Scientist: What stands out at this site on the DUF3617 family protein from Nocardioides immobilis?

Colleague: A glutamate among threonine-rich strands, hydrogen-bonded to the backbone of our nanobody's CDR3 loop. All structures and outcomes here are computed, with no experimental check.

Scientist: The target sequence is: MLLANATPASAVTLWTKGFRPTGDVDGAGQIVREGLLGVGCERGNRLTIELTLTQGDAVGSATREFQCDGEPRDAVMVIHATTGLFEEGRAQVEATATERDKDGNVIDTVHKTPTITLQD

The nanobody, our first template, starts as: QVQLVESGGGLVQAGGSLRLSCAVSGRTFNVRTVGWFRQAPGKEREFVAGILLSSGLTYVADSAKGRFTISRDNAKNSVYLQMDSLKPEDTALYYCAASPLFLLLLGGRPSLWSYWGQGTQVTVSS

Co-folded model of the target and the binder:
Amino acid sequence: MLLANATPASAVTLWTKGFRPTGDVDGAGQIVREGLLGVGCERGNRLTIELTLTQGDAVGSATREFQCDGEPRDAVMVIHATTGLFEEGRAQVEATATERDKDGNVIDTVHKTPTITLQD
Amino acid sequence: QVQLVESGGGLVQAGGSLRLSCAVSGRTFNVRTVGWFRQAPGKEREFVAGILLSSGLTYVADSAKGRFTISRDNAKNSVYLQMDSLKPEDTALYYCAASPLFLLLLGGRPSLWSYWGQGTQVTVSS
Repeated sequence: MLLANATPASAVTLWTKGFRPTGDVDGAGQIVREGLLGVGCERGNRLTIELTLTQGDAVGSATREFQCDGEPRDAVMVIHATTGLFEEGRAQVEATATERDKDGNVIDTVHKTPTITLQD
Repeated sequence: QVQLVESGGGLVQAGGSLRLSCAVSGRTFNVRTVGWFRQAPGKEREFVAGILLSSGLTYVADSAKGRFTISRDNAKNSVYLQMDSLKPEDTALYYCAASPLFLLLLGGRPSLWSYWGQGTQVTVSS
């Protein structure tokens, strides 16, 4: 009987593992692919991830939306440089996951600011 | 482009309150973050507070935490900074800024903000 899962204690937003420590930058420095680990939210809700990546003068942002099913999943963010070019080395992430119900009301947010390492 | 017009500055005694307004107009569809900076004479611009327009999530710098509140009214395309318990060290020229980036904790770098208002002076007398 129970096995309970604890009530989803992340209750709403299931982003429990964060980011891959490394992201992949293309040879031209224009695109970064970075892994999100364990992203999800309650079934029936939507999750929006908004992310900015900075490295010196290089900067880019990305948004990704998910229809949640209650299970955490890995996902990839694709960030295009809008200023400057990315290169191998440390880069700073600022990311916010926002969960909304079917009516669009914000239920929860999670904010993460990791440093990742870009590799070619 | 995007225009930002600040208002609400003035002279106030320590302990008092002011509410600054920032009217955002122009091609605003890709503005993701609005924030407030301030600059005292002889100092660099300092991030004060920011708000993500999509979610309403806010961040307030440590020097103003608990005293300042940032909020938005999307119907009026406006962002507000409510400043309470003002201190003489809050005296500065206050700027509204906007960015196509999602910036709260990383918002401390002025170069990440694409659009700036002209500033409104806040003077807190002791």

I number each chain sequentially, without an antibody scheme. Binder Leu57, in CDR2, rests against target Thr96 and His111. Should I expect Leu57 to Thr to leave binding intact, or change it?

Colleague: Change it for the worse, by prediction. No reliable pose emerges. Threonine is shorter and more polar, so it may cover that patch less well.

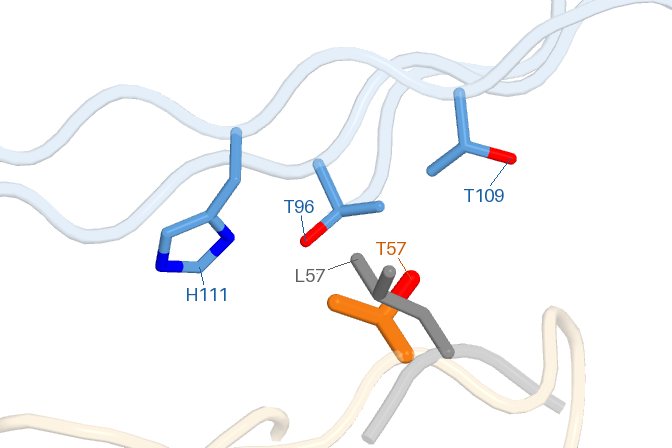
Leu57 to Thr near Thr96, Thr109 and His111, with the old side chain gray, the new one orange and target residues blue. Here and below, any dashes link polar atoms that lie close in one sampled model; only those that persist from model to model count as bonds in the text.

Scientist: In CDR3, Leu101 touches target Thr52 and Val59. Does Leu101 to Phe raise, lower or preserve binding?

Colleague: It raises predicted binding and joins the template. Phenylalanine touches the same residues, and its broader ring plausibly covers their methyl groups better.

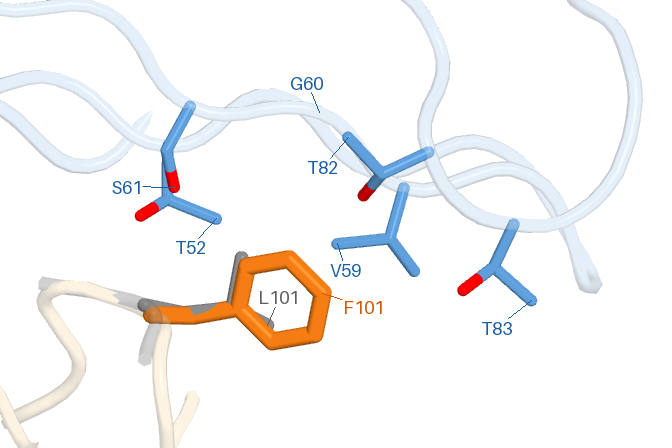
Leu101 to Phe with target Thr52, Val59, Gly60, Ser61, Thr82 and Thr83.

Scientist: Leu104 hydrogen-bonds through its backbone to that glutamate, target Glu94, and leans on target His111. In which direction does Leu104 to Lys push binding?

Colleague: Sharply downward in the prediction, with no dependable pose. A nearby acid doesn't guarantee that lysine is welcome, and the longer chain may fit poorly.

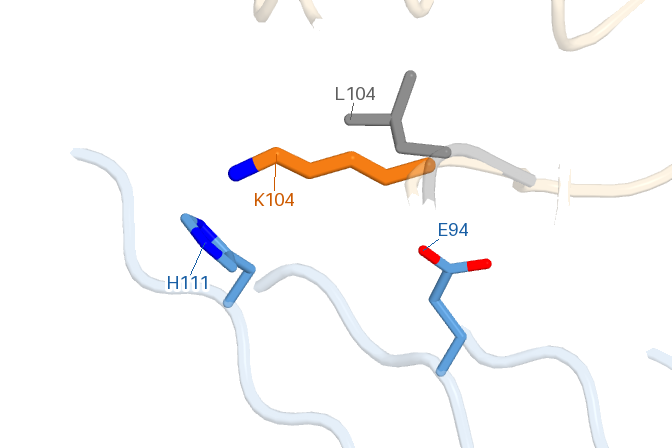
Leu104 to Lys with target Glu94 and His111.

Scientist: Leu112, also in CDR3, lies against target Thr54 and Val59. Is Leu112 to Tyr bad news for binding?

Colleague: No, it's very good news in the model, and the template takes it. Tyrosine keeps that packing and adds a hydrogen bond to the target's Gly56 backbone, probably profiting from a ring with a polar tip. Binder Arg109 now lies against Gly56 and forms a salt bridge with target Asp57. Binder Phe101 trades target Thr52 for Thr82, while Leu104 leaves target His111.

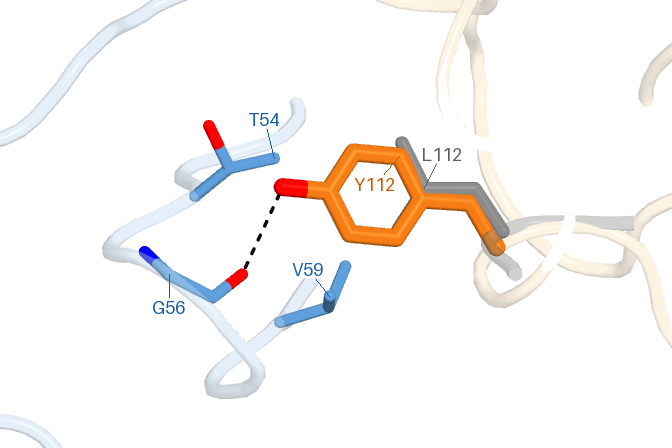
Leu112 to Tyr with target Thr54, Gly56 and Val59.

Scientist: Leu103 only grazes target Thr52 and Glu94. Pick the word for the Leu103 to Arg variant's binding: stronger or weaker?

Colleague: Much weaker, as predicted, and without a trustworthy pose. Such light contacts don't explain it. Leucine may help shape the loop.

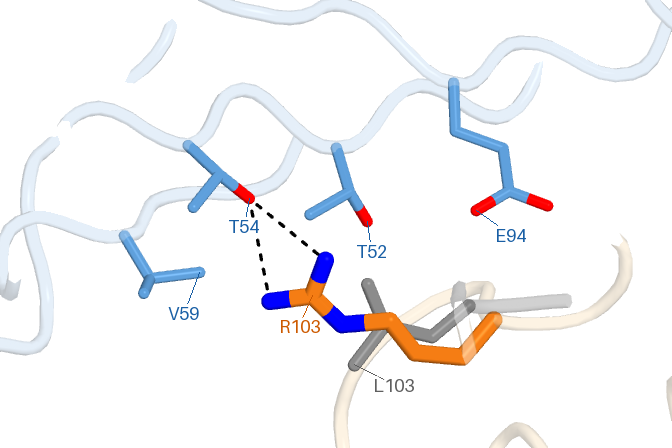
Leu103 to Arg with target Thr52, Thr54, Val59 and Glu94.

Scientist: Phe102 sits on target Glu50, Leu51 and Ser61, with its backbone bonded to Thr52. Does Phe102 to Ser improve binding?

Colleague: No, predicted binding is far worse, and the model finds no convincing placement. Serine presumably leaves bare most of the surface the ring covers.

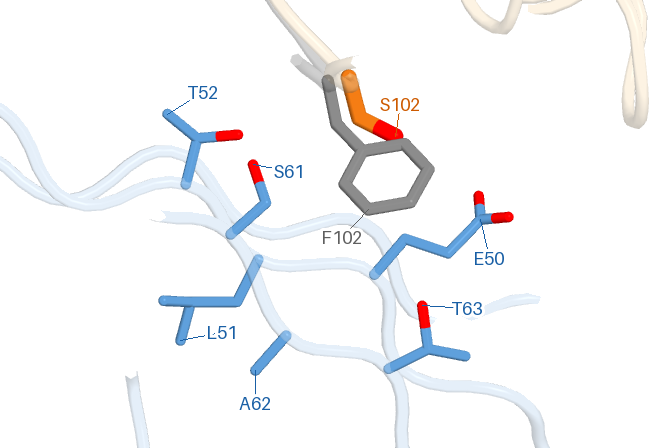
Phe102 to Ser, laid onto the template's pose, with target Glu50, Leu51, Thr52, Ser61, Ala62 and Thr63.

Scientist: Leu105 makes a backbone hydrogen bond to target Glu94 and touches Thr113. Should I expect Leu105 to Arg to change binding?

Colleague: Yes, for the better in the prediction, so the template now carries Phe101, Tyr112 and Arg105. Arginine keeps both interactions, while binder Arg109 loses a hydrogen bond to the target's Gly56 backbone. Positive charge may suit the acidic neighborhood, but no new salt bridge appears, and the contacts leave the gain unexplained.

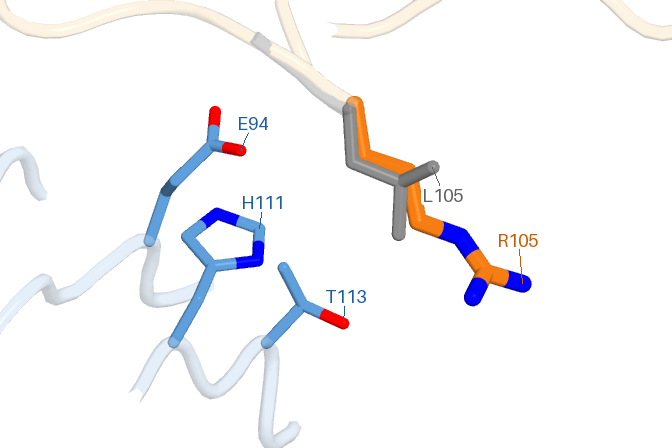
Leu105 to Arg with target Glu94, His111 and Thr113.

Scientist: Consider Leu104 to Phe, where the leucine now has just its backbone bond to target Glu94. Does it raise, lower or preserve binding?

Colleague: It lowers predicted binding greatly. The ring keeps the bond and presses on target Glu94 and His111, but binder Leu52, Phe102 and Arg105 lose touch with target Thr96, Leu51 and Thr113, respectively. The extra bulk seems to unseat other parts of the interface.

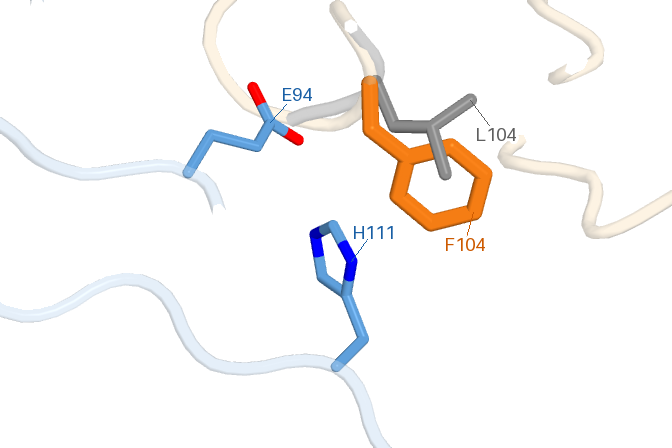
Leu104 to Phe with target Glu94 and His111.

Scientist: With Phe102 still on target Glu50, Leu51 and Ser61, which way does Phe102 to Leu push binding?

Colleague: Downward, in the model. Leucine retains Glu50 and the backbone bond to Thr52, but swaps Leu51 and Ser61 for target Glu94, Ala95 and Thr96. Binder Arg32 gains a salt bridge to target Glu50 and a hydrogen bond to Thr63, while Phe101 loses a contact with target Gly60. Being hydrophobic apparently can't replace the ring's shape.

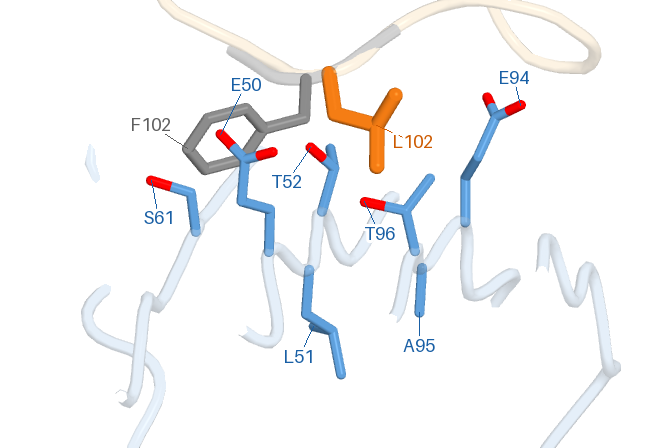
Phe102 to Leu with target Glu50, Leu51, Thr52, Ser61, Glu94, Ala95 and Thr96.

Scientist: Is Phe102 to Gln, replacing the same ring, bad news for binding?

Colleague: Yes, very bad in the prediction. Glutamine keeps the backbone bond, touches target Glu94 and Ala95, and hydrogen-bonds to Thr96 and the Glu94 backbone. Binder Phe101 moves from target Gly60 to Ser61. The new bonds likely can't repay the lost ring packing, since polar groups give up water to form them.

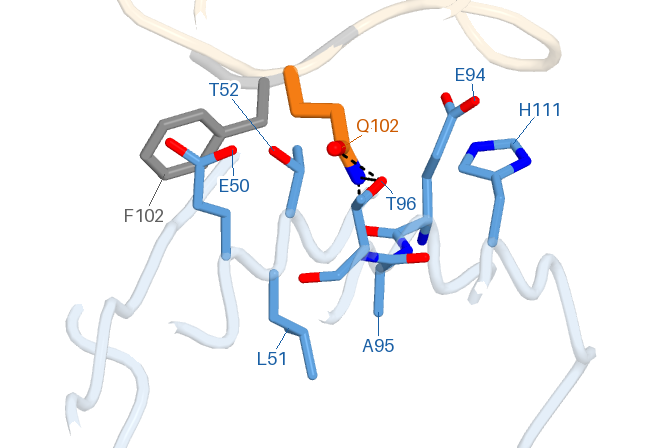
Phe102 to Gln with target Glu50, Leu51, Thr52, Glu94, Ala95, Thr96 and His111.

Scientist: Phe102 to His puts a different ring at that position. Stronger or weaker?

Colleague: Far weaker, as computed. Histidine holds target Glu50 and the Thr52 backbone bond but misses Leu51 and Ser61, and binder Phe101 again leaves target Gly60. This ring is probably too small and polar.

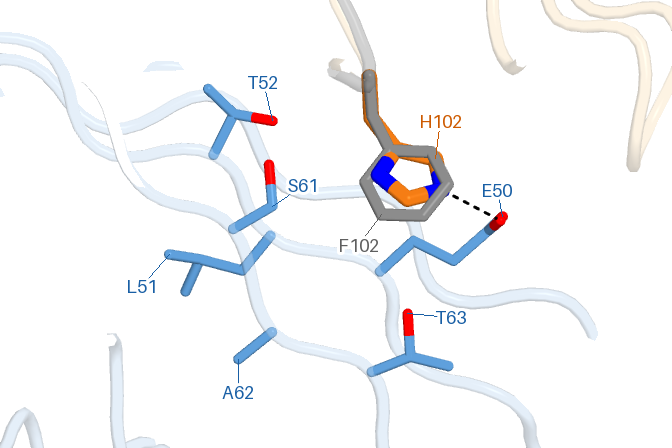
Phe102 to His with target Glu50, Leu51, Thr52, Ser61, Ala62 and Thr63.

Scientist: Arg109, in CDR3, touches target Gly56 and pairs with Asp57. Does Arg109 to Lys make it bind better?

Colleague: No, predicted binding stays about the same, and the template keeps arginine. Lysine drops the Gly56 contact but preserves the salt bridge, suggesting that the charge matters more than the group carrying it.

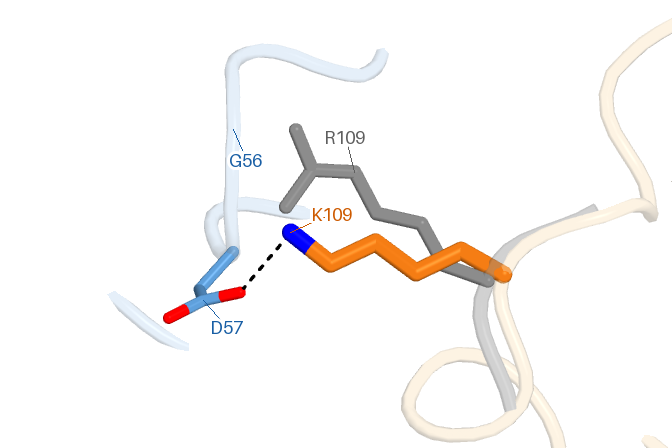
Arg109 to Lys with target Gly56 and Asp57.

Scientist: Take Phe102 to Ser on the template that includes Arg105, the ring still covering target Glu50, Leu51 and Ser61. Is binding left intact, or changed?

Colleague: Changed, and predicted to be far worse again. This time there is a pose, with serine hydrogen-bonded to Glu50 and its backbone to Thr52. Binder Phe101 and Leu103 settle on target Thr52, and Phe101 leaves Gly60. None of that appears to replace the ring.

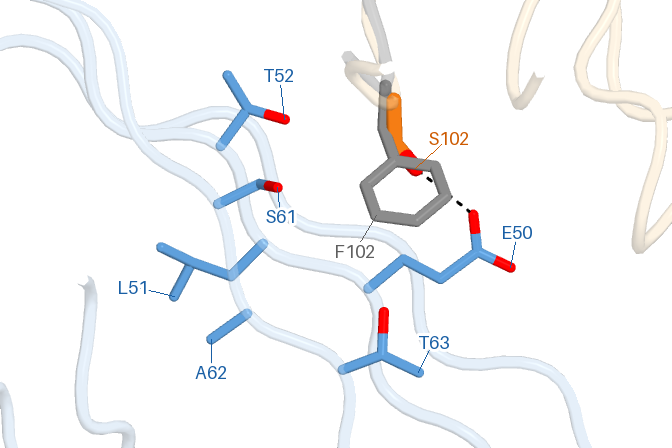
Phe102 to Ser with target Glu50, Leu51, Thr52, Ser61, Ala62 and Thr63.

Scientist: Consider Leu103 to Val, where leucine just brushes target Thr52 and Glu94. Does binding rise, fall or hold?

Colleague: It falls in the prediction. Valine sits more closely on Thr52, yet binder Phe101 loses target Gly60. As with arginine here, I suspect a disturbed loop, though the contacts don't establish that.

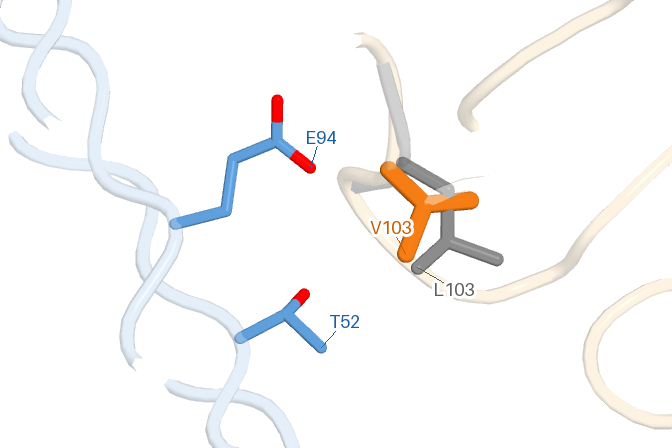
Leu103 to Val with target Thr52 and Glu94.

Scientist: Tyr112 covers target Thr54 and Val59 and bonds to the Gly56 backbone. Where does Tyr112 to Val push binding?

Colleague: Steeply downward, the model says. Valine scarcely reaches Val59 and loses the rest. Binder Leu103 meets target Thr52, and Arg109 trades packing on target Gly56 for a hydrogen bond to its backbone. The predictions favor tyrosine over both leucine and valine, so reach probably matters.

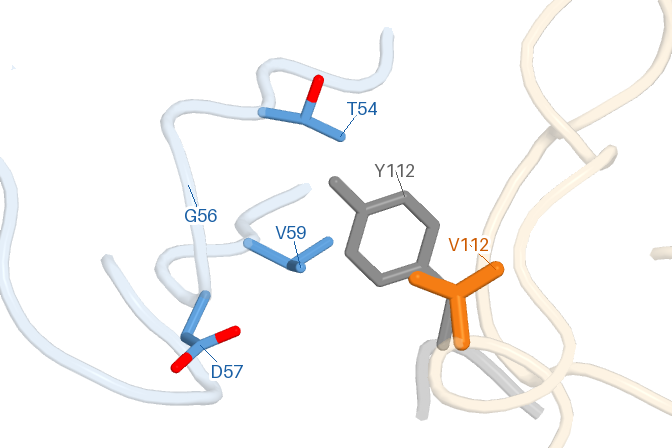
Tyr112 to Val with target Thr54, Gly56, Asp57 and Val59.

Scientist: Is Phe102 to Glu, replacing the ring on target Glu50, Leu51 and Ser61, bad news for binding?

Colleague: Yes, predicted binding drops heavily, with no credible pose. It removes the ring and likely adds repulsion from Glu50.

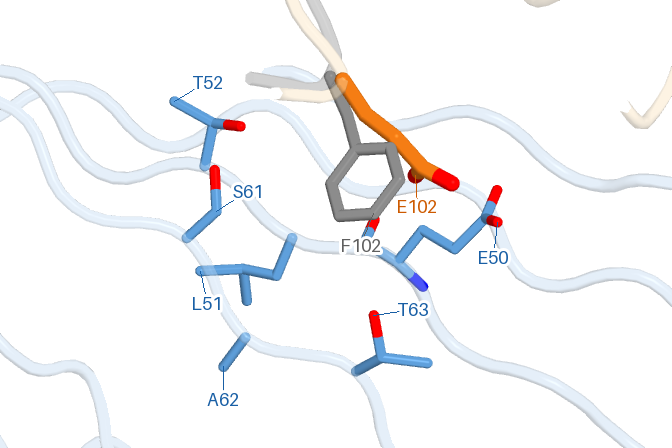
Phe102 to Glu, laid onto the template's pose, with target Glu50, Leu51, Thr52, Ser61, Ala62 and Thr63.

Scientist: Leu104 still has its backbone bond to target Glu94. Is Leu104 to Arg stronger or weaker?

Colleague: Much weaker, by prediction. Arginine keeps that bond, and both touches and hydrogen-bonds to target His111. But binder Leu52 and Arg105 come away from target Thr96 and Thr113, as they do with phenylalanine. Lysine, phenylalanine and arginine all extend beyond leucine, which suggests limited room.

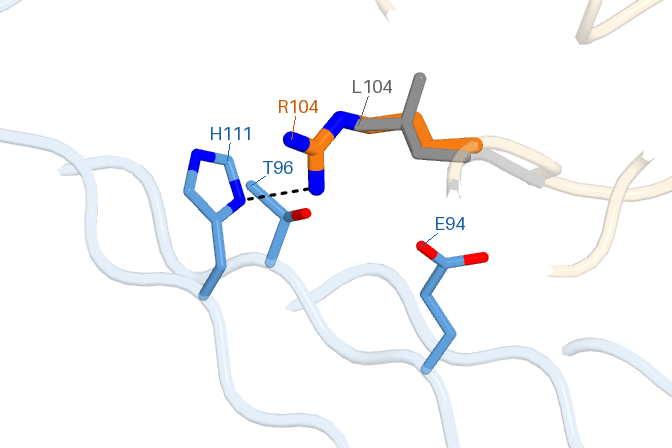
Leu104 to Arg with target Glu94, Thr96 and His111.

Scientist: Which design comes out best?

Colleague: The template with Leu101 to Phe, Leu112 to Tyr and Leu105 to Arg. It has a confidently modelled interface and is predicted to bind far better than the start.

Its sequence is: QVQLVESGGGLVQAGGSLRLSCAVSGRTFNVRTVGWFRQAPGKEREFVAGILLSSGLTYVADSAKGRFTISRDNAKNSVYLQMDSLKPEDTALYYCAASPFFLLRLGGRPSYWSYWGQGTQVTVSS

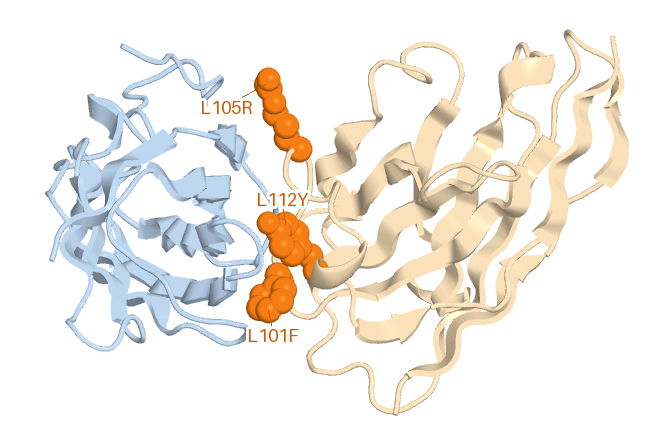
The final complex, with the target pale blue, the binder pale orange and side chains that differ from the start as orange spheres.

Scientist: So what does this target want from a binder?

Colleague: The predictions favor a CDR3 whose backbone bonds to target Thr52 from position 102 and to Glu94 from 104, 105 and 106. They favor phenylalanine at 102 over target Glu50, Leu51 and Ser61, with phenylalanine at 101 and tyrosine at 112 around target Val59, the tyrosine reaching the Gly56 backbone. Arginine is preferred to leucine at 105, and either arginine or lysine serves at 109, opposite target Asp57. In CDR2, leucine is preferred to threonine at 57, while Leu52 on target Thr96 and Ser54 bonded to target Glu50 and Arg100 give support that no step probes directly.

They also favor keeping leucine at 103 and 104, however little those side chains touch. The substitutions to avoid are smaller or polar residues at 102, larger ones at 104, arginine or valine at 103, and a short side chain at 112, even where they bring new contacts.